Researcher: The target is a tail assembly chaperone, or possibly one domain of it: MAEFVLTASRFDFVVERDDKGHPIRVIKYRRGDAVTGLPDHQVSRLLAAGAIAPAAEVEEVVDAAQNIEQATAELADAQTDVEEARGDAATTVSELNTQLAEPARPKITATKKVWVEYAVARGWKAEDAEKLDKQELIEALA
The starting design is an 81-residue minibinder: SQQMKRTLATLDRDLNATSKAAKKPTTIVIKLLEAEAKKSKGGSKRITLELLAKAKSFLAYVYALDKEVNAQILALKIALQ

Computed backbone of the complex, before any changes:
């Protein structure tokens, strides 16, 4: 297991230079690469700059990020489900309250007086309802 | 009527199931985020605490919704007697 991981985007470590100081061998690290074999002063400098981190700490952060990602997804799913249920409940409660406000249709054997009262409850004028006989009321109020 | 009573019973059952299904995983998420917040520092802790606050607020919303809708269901049950 590597001791360190690069957390900066890139780091080029010059291993060898020519007699004019030009690099001739370079190890190129990119974010997430294991970093080994650096001199202690380079490790200290890169740690202080936040360019590398102990591999164990990075693994812990990755595990935490995965847990948070999963938690976020589960919460979003729960929110969607609850909002759908709330909407359905509101619709159903409204429909039931409307049905409760509707007057009850009389039995066919009920008297004309009862059918006239039903017609008035349905919004008819009493005069209009009384002009019809029971059979006409039953048919008109279907 | 019997149809209205059946509709209300179905609604009561479905809401209870949905509420329970939301509360359990949200409670688990809250416990997980509390544990991560204790281990975290700096910006990571701040982000975790923000998400924790959202999860707690959502759980409180679910409990408040339960109370409100259960009251409406009870009122309808009484009206249907």
């Amino acid at each position: 297991m590597a001791e360190f991981v690069l957390t900066a985007s890139r780091f080029d470590f010059v291993v060898e230079r020519d007699d004019k100081g030009h690099p001739i061998r370079v190890i190129k690290y990119r974010r997430g690469d294991a970093v080994t074999g650096l001199p202690d002063h380079q490790v200290s400098r890169l740690l202080a700059a936040g360019a590398i981190a102990p591999a164990a700490e990075v693994e812990e952060v990755v595990d935490a990020a995965q847990n948070i990602e999963q938690a976020t997804a589960e919460l979003a799913d729960a929110q969607t489900d609850v909002e759908e249920a709330r909407g359905d409940a509101a619709t159903t409660v409204s429909e039931l309250n409307t049905q409760l406000a509707e007057p009850a249709r009389p039995k066919i054997t009920a008297t004309k007086k009862v059918w006239v009262e039903y017609a008035v409850a349905r919004g008819w004028k009493a005069e209009d309802a009384e002009k019809l006989d029971k059979q006409e009321l039953i048919e008109a109020l279907a | 009527s019997q149809q209205m009573k059946r509709t209300l019973a179905t609604l009561d059952r479905d809401l209870n199931a949905t509420s329970k299904a939301a509360k359990k995983p949200t409670t688990i998420v809250i416990k997980l985020l509390e544990a991560e917040a204790k281990k975290s520092k700096g910006g990571s802790k701040r982000i975790t605490l923000e998400l924790l606050a959202k999860a707690k607020s959502f759980l409180a919303y679910v409990y408040a919704l339960d109370k409100e809708v259960n009251a409406q269901i009870l009122a309808l049950k009484i009206a249907l007697q």
Where do they meet?

Modeller: Along a helical stretch of the target, rich in alanine, valine and leucine with polar residues between them. The binder lays two helices against it. All structures and binding outcomes here are computed, not measured.

Researcher: With the start as the running best, is the binder with M4L+T7W+L15I+A55L weaker or stronger?

Modeller: Weaker, by prediction. Originally, binder M4 and T7 meet target L96, L15 covers target A85 and A89, and A55 grazes target L75. Tryptophan may crowd the interface, but this design cannot be placed reliably, and no single change can be blamed.

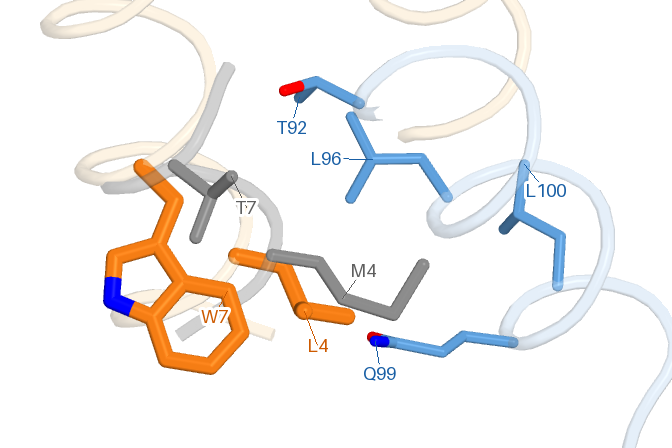
M4L+T7W overlaid on the earlier pose near target T92, L96, Q99 and L100, with old side chains gray, new ones orange and target residues blue. Each close-up shows one of several predicted models, with close polar atoms joined by dashes; the discussion ignores those that don't recur across predictions.

Researcher: Does L15K+A22L+E36I+L80E gain or lose affinity against the running best?

Modeller: It loses predicted affinity. Charges replace the binder leucines facing target A85, A89 and L100. Isoleucine cannot keep E36's hydrogen bond to target N67, and L22 adds bulk near target A78 and V82. Any of these might hurt, but the new contacts are uncertain.

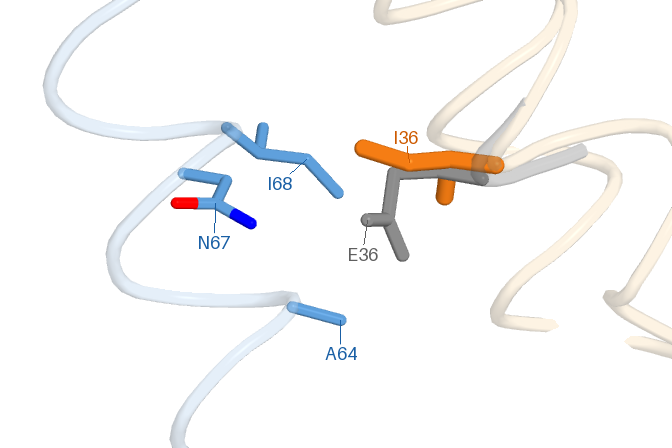
E36I overlaid on the earlier pose, beside target A64, N67 and I68.

Researcher: In what direction, if any, would K39L move binding?

Modeller: It is expected to stay put. Neither lysine nor leucine at this first-helix position holds a steady contact with the target. Binder L15 and E36 lose some packing, without apparent cost.

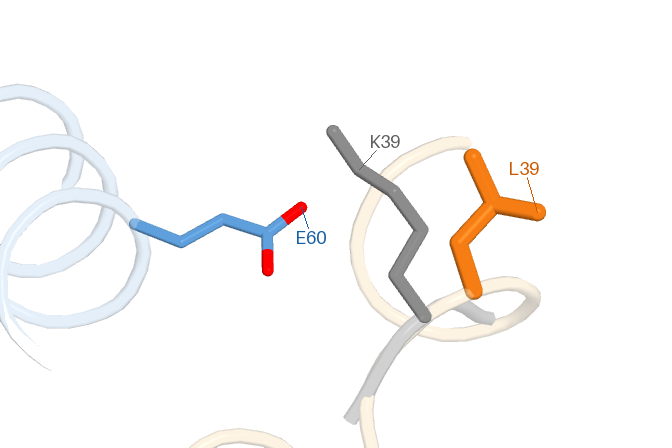
K39L with target E60.

Researcher: Does T18E+L32M+F58I+L76M make the binder stick better?

Modeller: No, modelled binding gets worse. Binder F58 spans target L75, A78, Q79 and V82, a patch isoleucine may underfill. T18E puts a charge by target V82 and A85, while methionines replace leucines against target N67 and around L96. With no dependable arrangement for the complex, the cause stays open.

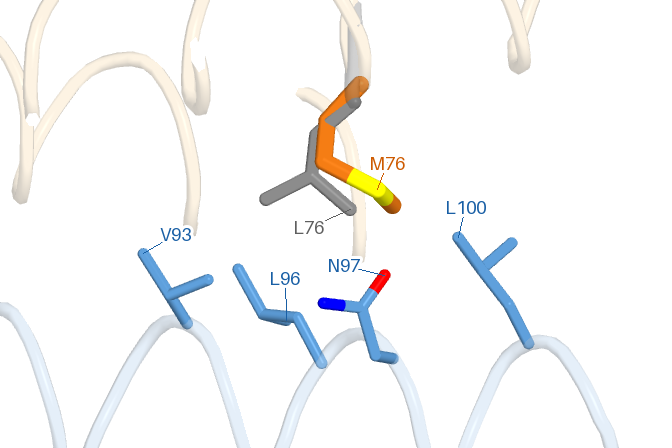
L76M overlaid on the earlier pose, beside target V93, L96, N97 and L100.

Researcher: Which word fits binding with L11Y: stronger or weaker?

Modeller: Weaker, as computed. Binder L11, on the first helix, rests against target A89 and T92. With tyrosine, no convincing binding geometry emerges, suggesting that its larger, hydroxyl-tipped ring fits poorly where the helices approach closely.

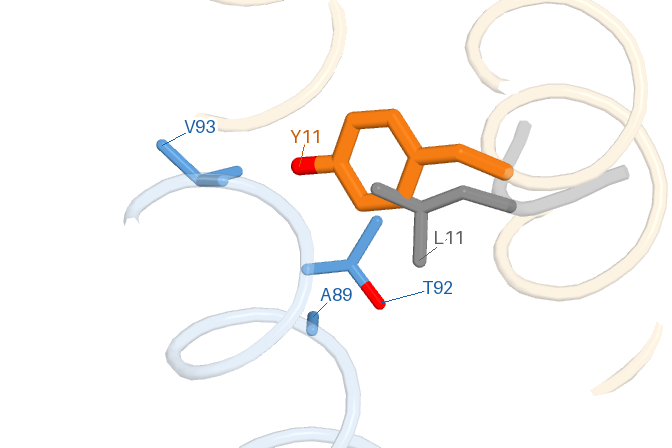
L11Y with target A89, T92 and V93.

Researcher: Weaker or stronger with L15E+T18D+V29A+F58M?

Modeller: The prediction is weaker. Acids now occupy positions that faced target V82, A85 and A89, which cannot offset their charge. The side chain facing target A71 also shrinks, and binder F58's ring is gone. Lost nonpolar packing is plausible, though the design's placement is unresolved.

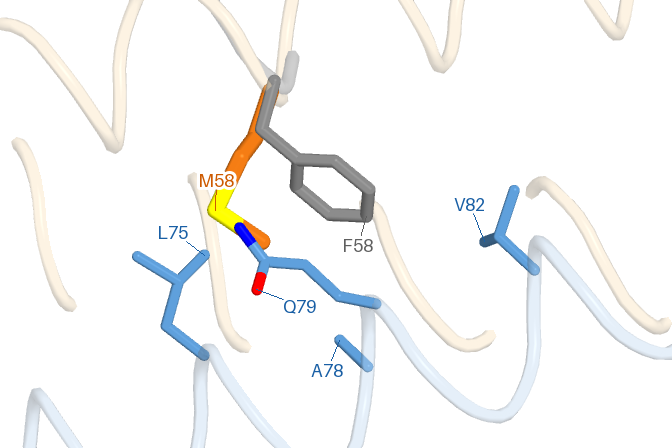
F58M overlaid on the earlier pose, beside target L75, A78, Q79 and V82.

Researcher: Does L76Y gain or lose affinity?

Modeller: Neither; predicted affinity is conserved. Binder L76, late in the second helix, touches target V93, L96 and L100. Tyrosine gives up V93 and hydrogen-bonds to target N97, while binder L8 and V62 lose packing. The gain and losses may cancel.

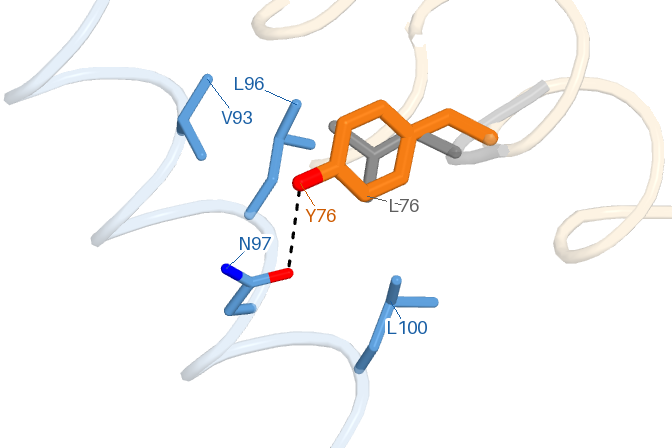
L76Y with target V93, L96, N97 and L100.

Researcher: Which way, if any, does T26S+E36Q+T48S+L65D move binding?

Modeller: Computed binding holds level, so the start remains the running best. Binder D65 keeps leucine's contact with target R86 and adds a salt bridge, while Q36 touches target N67 without the former hydrogen bond. Both serines, like the threonines, only brush the target.

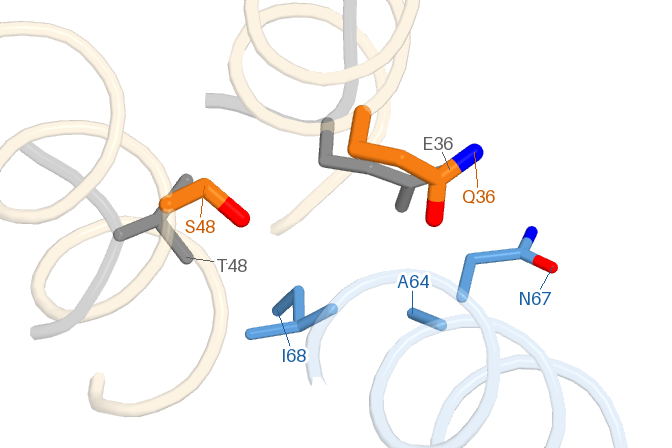
E36Q+T48S with target A64, N67 and I68.

Researcher: Does I28R help the binder stick?

Modeller: Yes, it improves predicted binding and becomes the running best. Binder I28, on the first helix, has no stable partner, whereas arginine forms a salt bridge with target E74. That pairing of opposite charges seems to outweigh binder L15 slipping off target A85 and A89.

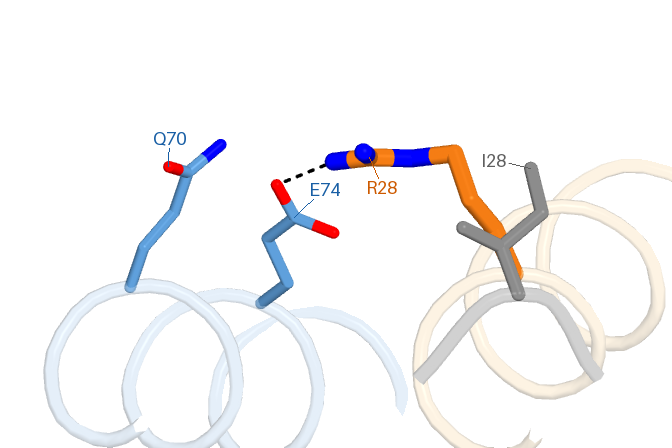
I28R with target Q70 and E74.

Researcher: Pick the word for adding L15F: stronger or weaker?

Modeller: Stronger in the prediction, so it is carried forward with I28R. Where leucine has lost steady contact, phenylalanine reaches target A85, and binder V69 now meets target A89. Alanine's small side chain probably leaves room for the ring.

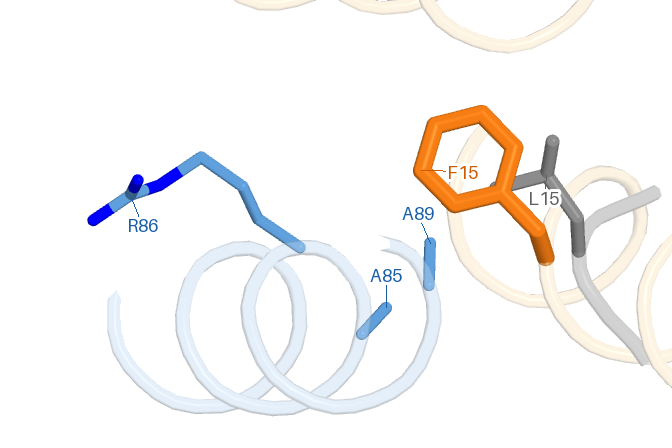
L15F with target A85, R86 and A89.

Researcher: Is the binder with S19M weaker or stronger?

Modeller: Neither, as modelled, so the change is not kept. Methionine extends from the first helix to target V82, which serine does not hold, and binder F15 picks up target A89. The contacts do not explain why this extra packing brings no benefit.

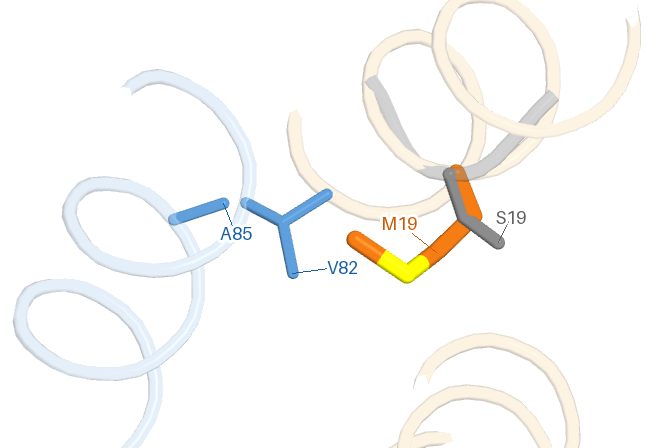
S19M with target V82 and A85.

Researcher: Does V29I gain or lose affinity against the running best?

Modeller: Expected affinity is about the same, and valine stays. Isoleucine retains the contact with target A71 and also touches E74. One extra carbon beside a charged residue probably offers little.

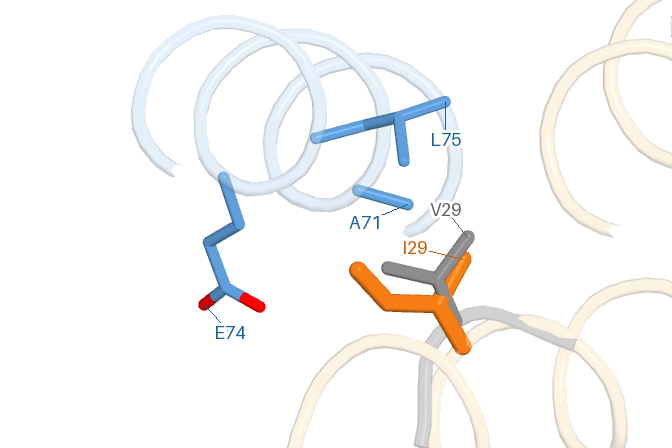
V29I with target A71, E74 and L75.

Researcher: Where would F15M+R28K+E36D+L76I move binding?

Modeller: Essentially nowhere in the predictions, so the running best stands. Binder K28 lacks arginine's salt bridge to target E74. Meanwhile M15 adds target A89, D36 hydrogen-bonds to target N67, and I76 adds target L100. These may compensate, although packing also shifts elsewhere.

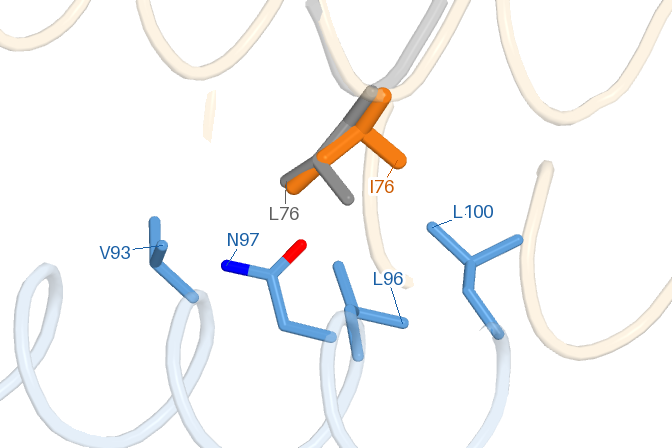
L76I with target V93, L96, N97 and L100.

Researcher: Does S19M+E36N+S44I+I47D make it stick better?

Modeller: Yes, computed binding improves, and all four changes join the running best. Binder E36 only rests on target A64, whereas N36 hydrogen-bonds to that residue's backbone and to target N67. Replacing unengaged serines, I44 and M19 reach target V61 and V82, respectively. D47 merely skims target I68. S19M alone is neutral, so the others probably contribute, but their shares are unknown.

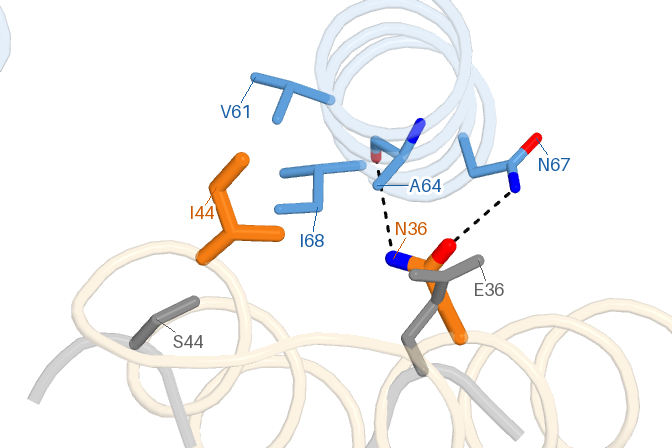
E36N+S44I with target V61, A64, N67 and I68.

Researcher: Stronger or weaker: which describes M19Q+L32E+I44A+L51P?

Modeller: Weaker, by prediction, so it is set aside. Binder Q19, E32 and A44 largely lose their predecessors' contacts with target V82, N67 and V61. P51 touches target I68 instead of A71 and T72, and proline may distort the second helix. Binder N36 also loses its hydrogen bond to the target backbone.

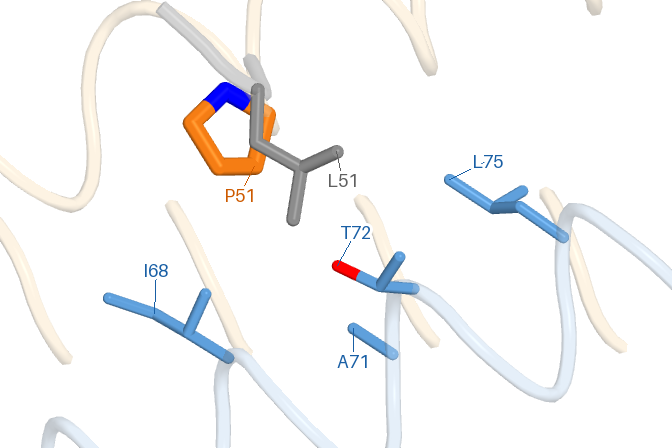
L51P with target I68, A71, T72 and L75.

Researcher: Weaker or stronger with Q72P?

Modeller: Neither; modelled binding is about equal, and glutamine stays. Binder Q72 lies against target V93, which proline scarcely reaches. Proline often disrupts helices, and the contacts do not explain why it is tolerated here.

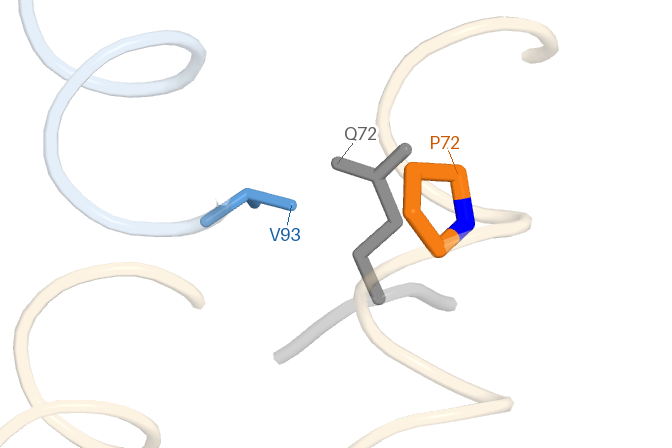
Q72P with target V93.

Researcher: Which design is best overall?

Modeller: The one carrying L15F+S19M+I28R+E36N+S44I+I47D, predicted to bind far better than the start: SQQMKRTLATLDRDFNATMKAAKKPTTRVIKLLEANAKKSKGGIKRDTLELLAKAKSFLAYVYALDKEVNAQILALKIALQ

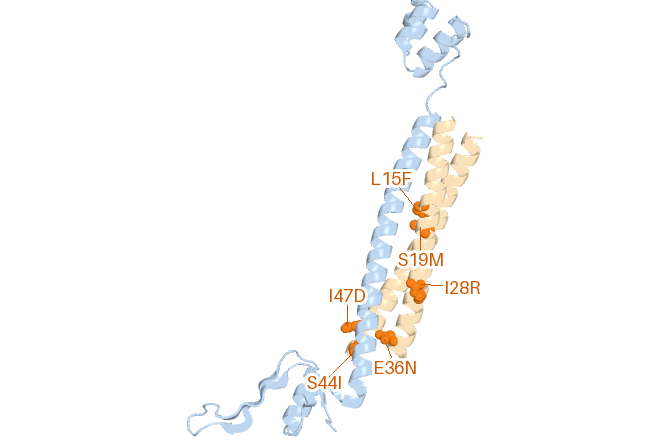
The final complex, with the target pale blue, the binder pale orange and side chains that differ from the start as orange spheres.

Researcher: What does this target want from a binder?

Modeller: The predictions favor a long nonpolar seam with matched polar partners alongside. Binder M4, L8, L76 and L80 cover the region around target L96 and L100, L11 fits against target A89 and T92, and F58 spans target L75 to V82.

The clearest individual gains come from arginine at binder position 28, pairing with target E74, and phenylalanine at 15, over target A85. Asparagine at 36, bonding to target A64 and N67, and nonpolar side chains at 19 and 44, facing target valines, are favored only as part of a group.

Avoid tyrosine at binder position 11. Less certainly, since those changes come in combinations, avoid charges at 15 and 18, losing the ring at 58, and proline at 51. Charge appears acceptable where it has a partner, as with binder D65 and target R86, and extra contacts alone do not ensure stronger predicted binding.